The target is rhodanese from Flavobacteriaceae.

Target sequence: MIKFLKSLFGINSNTNNNIKVLDVQTFKKAVTNKKVQLIDVRTANEYNAGCIKKAKNIDVFSGKFTSEVNKLDKEKPVYVYCRSGGRSKRATKKIVDLGFKEIYDLKGGILNYN

Starting binder sequence: NEEEEIEKELDSAMEKLPKEEIYEYDEHKDEFVKLFLDLLKNPNDKENIKKMEEFYEKYPVFKKLTDLVAKIEERYERKKRAKQ

Every structure and binding outcome described here is computed rather than measured.

Problem: Glu15, in the binder's first helix, rests against target Phe61 and lies near target Asp59. Should Glu15Ser go into the affinity-maturation round?

Solution: Yes; it is predicted to boost binding, and this mutant becomes the parent for the next comparison. Serine only grazes Phe61, so the gain probably comes from removing a negative charge beside the negative Asp59.

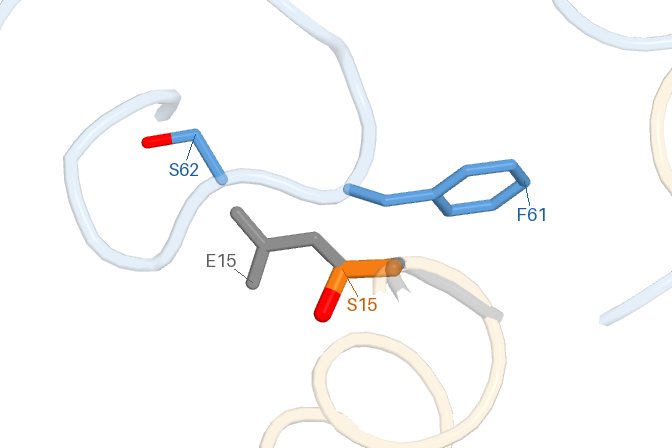
Glu15Ser beside target Phe61 and Ser62, with the old side chain gray, the new one orange and the target's residues blue. These views use one predicted model apiece and draw its polar contacts as dashes; the text counts only contacts that most of the models share.

Problem: In binder helix 2, Ile22 touches target Arg87, while Tyr25 contacts target Phe9 and Arg87 and hydrogen-bonds to the backbone of target Leu8. Would Ile22Glu + Tyr25Phe be preferred over the parent?

Solution: No, the parent is predicted to bind far better. The mutant cannot be placed reliably on the target. Losing the tyrosine hydroxyl or the isoleucine's nonpolar contact could each be responsible.

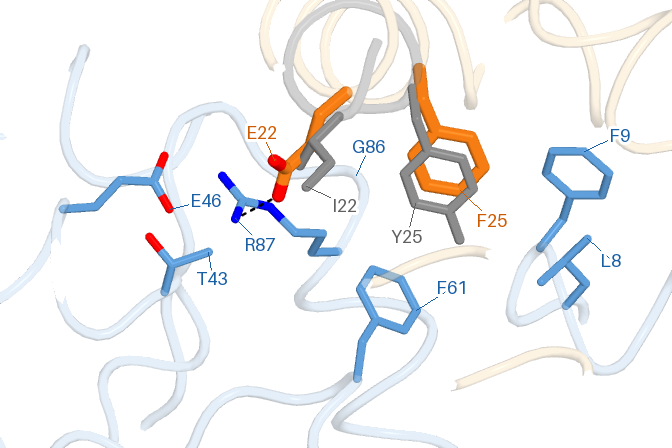
Ile22Glu + Tyr25Phe near target Leu8, Phe9, Glu46 and Arg87.

Problem: Tyr25Leu + Tyr56Phe changes the same binder tyrosine, along with one in helix 3 that has no consistent target contact. Ranked against the parent, which binds more strongly?

Solution: The parent, by a wide predicted margin. No dependable complex emerges. Position 25 is the likelier cause, since leucine offers neither an aromatic ring for target Phe9 nor a hydroxyl for the target backbone.

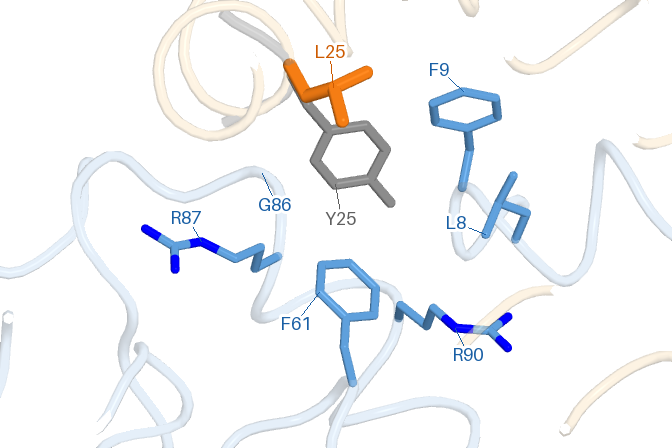
Tyr25Leu among target Leu8, Phe9, Phe61 and Arg87.

Problem: Met14, in binder helix 1, touches target Leu8 and Phe61. Asp26, in helix 2, hydrogen-bonds to the target backbone at Arg83, Ser84, Gly86 and Arg87, and forms a salt bridge with Arg87. Does Met14Tyr + Asp26Tyr impair binding?

Solution: Yes, predicted binding is severely impaired, and the parent stays. The mutant's position on the target is uncertain. A bulky ring probably cannot stand in for a small carboxylate held by backbone groups, though crowding at position 14 may also contribute.

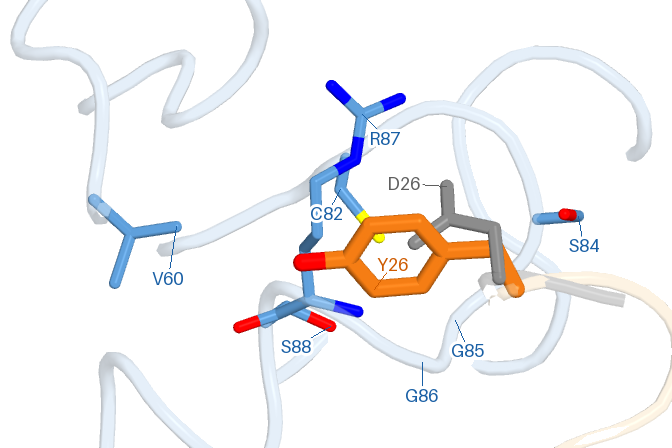
Asp26Tyr, laid onto the parent's pose, beside target Cys82, Ser84, Gly86 and Arg87.

Problem: Lys29, in binder helix 2, hydrogen-bonds to the backbone of target Phe9 and lies against Phe9, Gly86 and Lys89. Thr66, in binder helix 4, touches target Leu5. Should Lys29Arg + Thr66Lys go into the maturation round?

Solution: Yes; the predicted boost is large, and this becomes the parent. Arg29 keeps the lysine's partners, Lys66 touches target Met1 instead of Leu5, and binder Asp30 loses its salt bridge to target Lys89. Arginine's broad, flat tip may fit the site better, but the contacts do not explain so large a gain, and neither replacement can be credited alone.

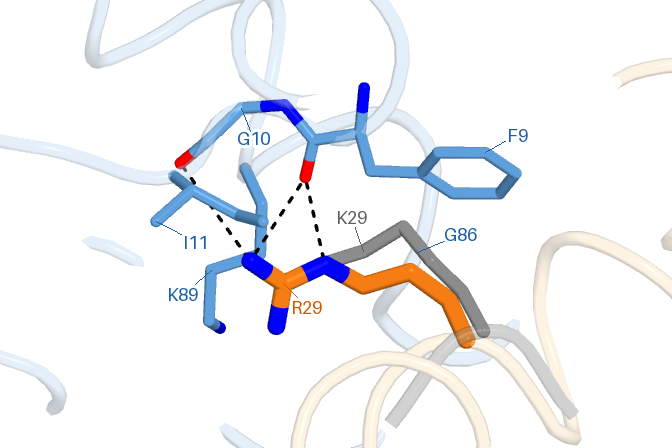
Lys29Arg among target Phe9, Gly10, Gly86 and Lys89.

Problem: Ile6, in binder helix 1, touches target Phe4, and Leu40, in helix 2, touches target Ile2. Would Ile6Val + Leu40Asp be preferred for engaging the target?

Solution: Yes, it is predicted to bind better and takes over as parent. Val6 still meets Phe4, while Asp40 hardly reaches Ile2. Binder Leu10 gains contact with target Leu8, and hydrogen bonds appear between binder Asp26 and target Ser84, and between the binder's Glu7 backbone and target Arg90. Binder Val69 leaves target Met1. Together, the replacements may let the binder settle a little differently.

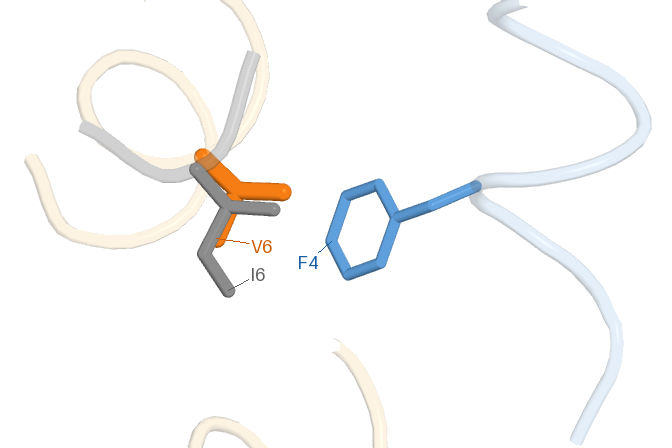
Ile6Val next to target Phe4.

Problem: In binder helix 2, the backbone of Glu27 hydrogen-bonds to target Ser84, and Asp30 just brushes target Lys89. How does Glu27Arg + Asp30Tyr rank against the parent?

Solution: The parent is expected to bind much more strongly. Arg27 keeps the backbone bond but brings a positive charge close to target Arg83, so repulsion is a plausible cause. Tyr30 finds no lasting partner, and binder Arg29 loses a hydrogen bond to the backbone of target Gly10.

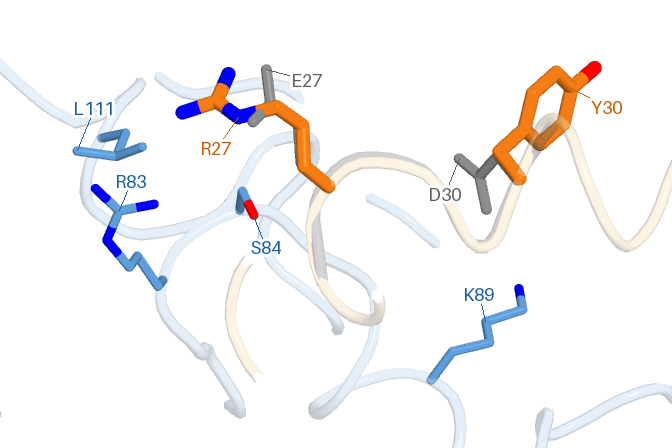
Glu27Arg + Asp30Tyr near target Arg83, Ser84 and Lys89.

Problem: Glu7, in binder helix 1, hydrogen-bonds to target Ser7 and holds target Arg90 through both its backbone and a salt bridge. Phe32, in binder helix 2, touches target Phe9. Does Glu7Asn + Phe32Leu impair binding?

Solution: Yes, modelled binding weakens, so the pair is dropped. Asn7 hydrogen-bonds to Ser7 and Arg90, but the salt bridge and backbone bond are gone. Leu32 still touches Phe9, while binder Asp26 loses a bond to the backbone of target Gly86. Asparagine's shorter reach or the missing aromatic ring could account for the decline.

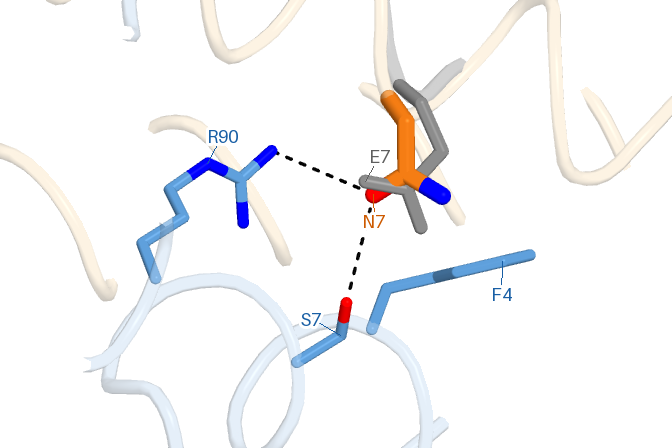
Glu7Asn with target Phe4, Ser7 and Arg90.

Problem: Asp11, in binder helix 1, touches target Phe61 and forms salt bridges with target Arg90 and Lys94. Glu77, in binder helix 4, only skims target Met1. Should Asp11Gln + Glu77Gln be carried forward?

Solution: No; it is predicted to undermine binding badly. There is no trustworthy bound structure to inspect. Neutralizing Asp11 is the likelier cause, because glutamine cannot balance the two positive target residues.

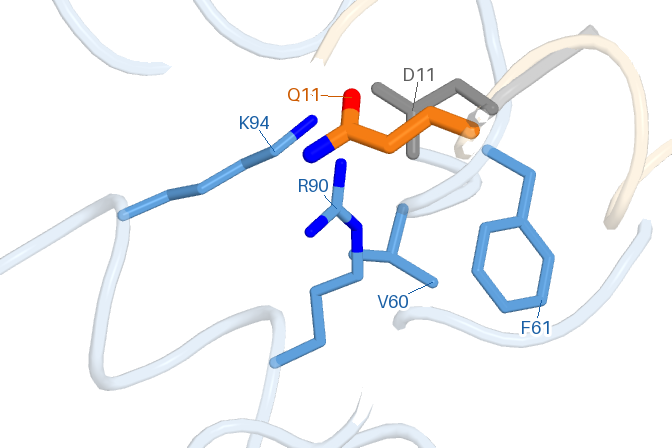
Asp11Gln, overlaid on the parent's pose, near target Phe61, Arg90 and Lys94.

Problem: Binder Asp26 now hydrogen-bonds to the side chain of target Ser84 and the surrounding backbone, while pairing with target Arg87. Would Asp26Leu be preferred over the parent?

Solution: No, computed binding is far better for the parent. The mutant finds no well-defined placement. This lone replacement shows that position 26 matters in itself: leucine is roughly aspartate's shape, so the missing charge and hydrogen bonds probably explain the loss.

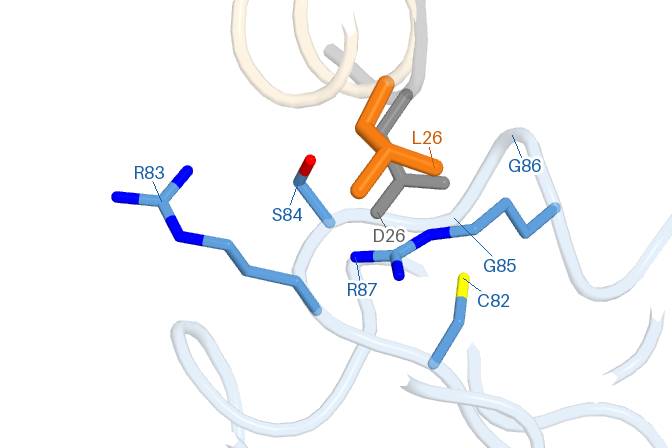
Asp26Leu, laid onto the parent's pose, against target Cys82 through Arg87.

Problem: Asp26His + Asp40Ile changes that same hydrogen-bonded aspartate, plus the binder aspartate at the fringe of target Ile2. Which binds more strongly, mutant or parent?

Solution: The parent is predicted to be far stronger. How the mutant would sit is unresolved. Histidine can form hydrogen bonds but is larger and lacks the negative charge, and returning a nonpolar side chain to position 40 apparently cannot compensate.

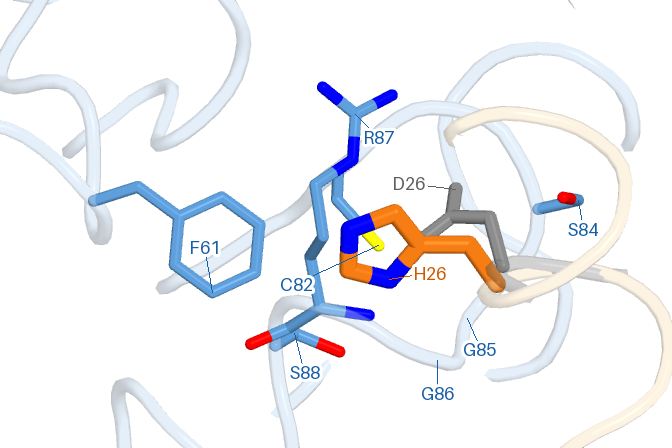
Asp26His, overlaid on the parent's pose, beside target Cys82, Ser84, Gly86 and Arg87.

Problem: Glu73, in binder helix 4, lies against target Met1 and Phe4. Does Glu73Leu impair binding?

Solution: Yes, predicted binding drops, and the parent is kept. Leu73 touches the same residues, so its own contacts give no explanation. Elsewhere, binder Glu7 and Leu10 gain contact with target Phe4, while Glu7's backbone lets go of target Arg90, Leu10 of target Leu8, and binder Tyr23 of target Glu46. That suggests a less favorable overall fit.

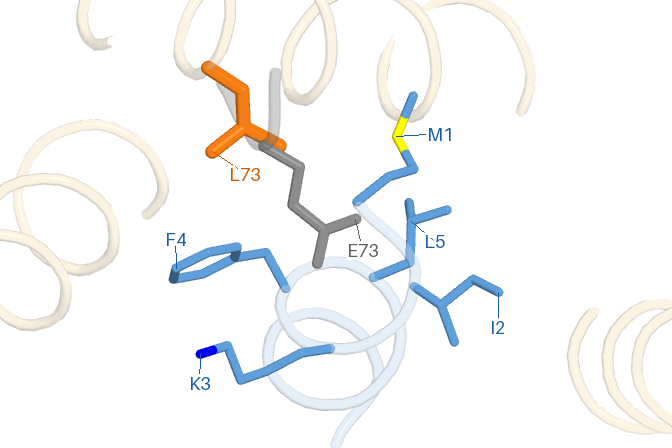
Glu73Leu beside target Met1 through Leu5.

Problem: Binder Asp26 grips the target around Ser84 and Arg87. Binder Arg29 bonds to the backbone of target Phe9 and Gly10 and touches Phe9, Gly86 and Lys89. Should Asp26Glu + Arg29Val go into the maturation round?

Solution: No; it is expected to weaken binding greatly. Glu26 keeps the Arg87 salt bridge but loses the bonds to the target's Arg83 and Ser84 backbone, and Val29 retains only a nonpolar contact with Phe9. New salt bridges from binder Glu27 and Asp30 to target Arg83 and Lys89 do not rescue it. Lost hydrogen bonds at either position could be the cause.

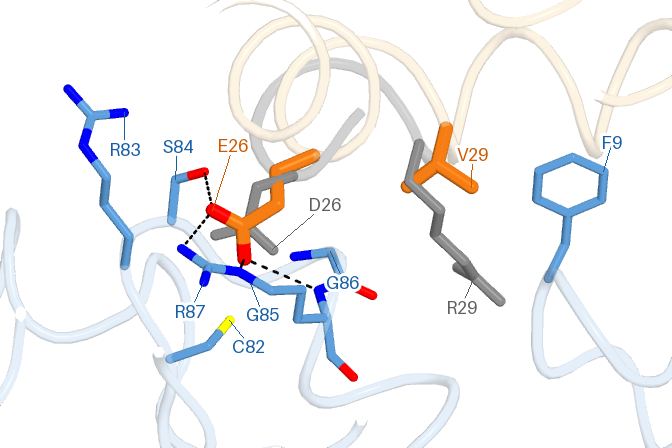
Asp26Glu + Arg29Val with target Phe9 and Cys82 through Arg87.

Problem: Binder Glu7 bonds to target Ser7 and pairs its charge with target Arg90. Would Glu7Gln be preferred over the parent?

Solution: No; neither is predicted to bind better, so the parent stays. Gln7 gives up the salt bridge but hydrogen-bonds to both partners and keeps its backbone bond to Arg90. The charge seems dispensable here, which points to side-chain length or Phe32Leu as the trouble in Glu7Asn + Phe32Leu.

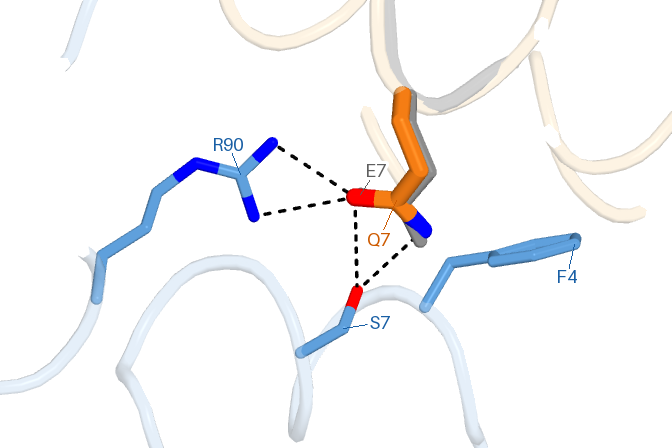
Glu7Gln with target Phe4, Ser7 and Arg90.

Problem: Binder Tyr25 bonds to the backbone of target Leu8, and its neighbor Asp26 to the backbone around target Ser84. Both touch target Arg87. How does Tyr25Phe + Asp26Ile rank against the parent?

Solution: The parent's predicted binding is much stronger. The mutant yields no convincing complex. Both side chains lose their hydrogen-bonding groups, and given the Asp26Leu result, isoleucine alone could be enough to explain this.

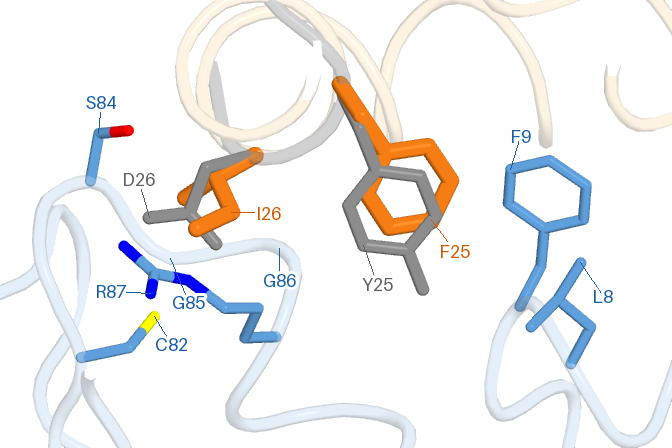
Tyr25Phe + Asp26Ile, laid onto the parent's pose, near target Leu8, Phe9, Ser84 and Arg87.

Problem: In binder helix 4, Leu65 nestles against target Leu8 and Phe9, while Glu77 makes glancing contact with target Met1. Does Leu65Val + Glu77Leu impair binding?

Solution: Yes, computed binding falls sharply, and the pair is discarded. No reliable arrangement is found. The shorter valine may leave a gap at Leu8 and Phe9, and it suits helices less well. However, both mutants that replace Glu77 fare badly, so a role for that residue remains possible.

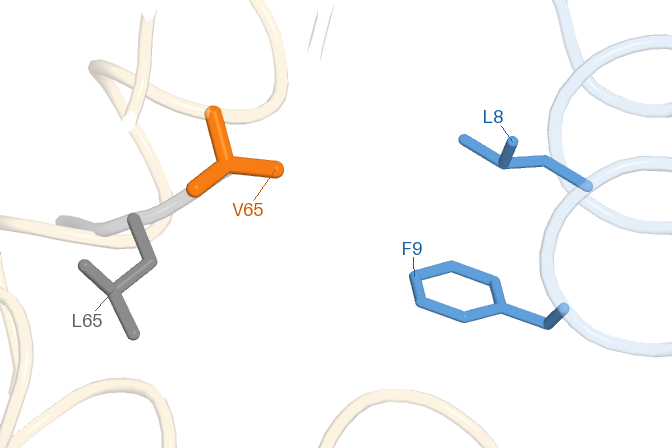
Leu65Val against target Leu8 and Phe9.

The best design in the series is Ile6Val + Glu15Ser + Lys29Arg + Leu40Asp + Thr66Lys. It is predicted to bind far better than the starting binder, with a confidently modelled interface.

Final binder sequence: NEEEEVEKELDSAMSKLPKEEIYEYDEHRDEFVKLFLDLDKNPNDKENIKKMEEFYEKYPVFKKLKDLVAKIEERYERKKRAKQ

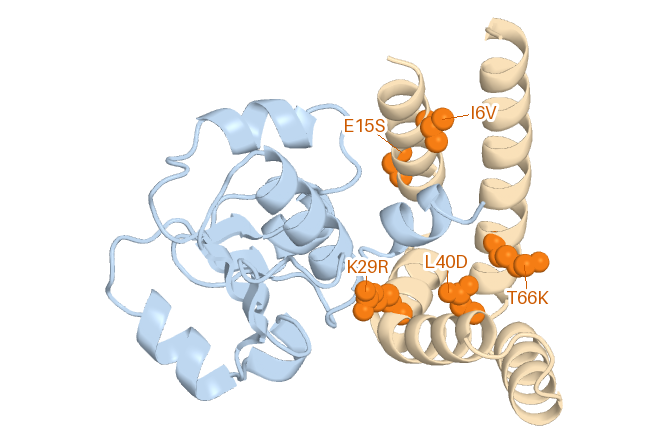
The final complex, with the target pale blue, the binder pale orange and the side chains that differ from the start as orange spheres.

What does this target want from a binder? Most clearly, the predictions favor aspartate at binder position 26, where a short carboxylate meets the target backbone from Arg83 to Arg87 and pairs with Arg87. Every mutant that changes it fares far worse. They also favor Asp11 facing target Arg90 and Lys94, and Tyr25 and Arg29 bonding to the target backbone from Leu8 to Gly10, although that evidence comes from paired replacements. Binder position 7 accepts a long polar side chain, either glutamate or glutamine.

Around the target's nonpolar Phe4, Leu5, Leu8 and Phe9, the favored design supplies a hydrophobic surface that includes Val6, Leu10, Phe32, Phe36, Leu65 and Val69. Mutants that shrink Phe32 or Leu65 lose predicted affinity, again alongside a second replacement. More hydrophobicity is not always favored, though: binder position 73 does better with glutamate than leucine, and position 40 tolerates aspartate.

Finally, the predictions favor keeping like charges apart. That means a small neutral residue at binder position 15, near target Asp59, and probably no positive charge at binder position 27, beside target Arg83.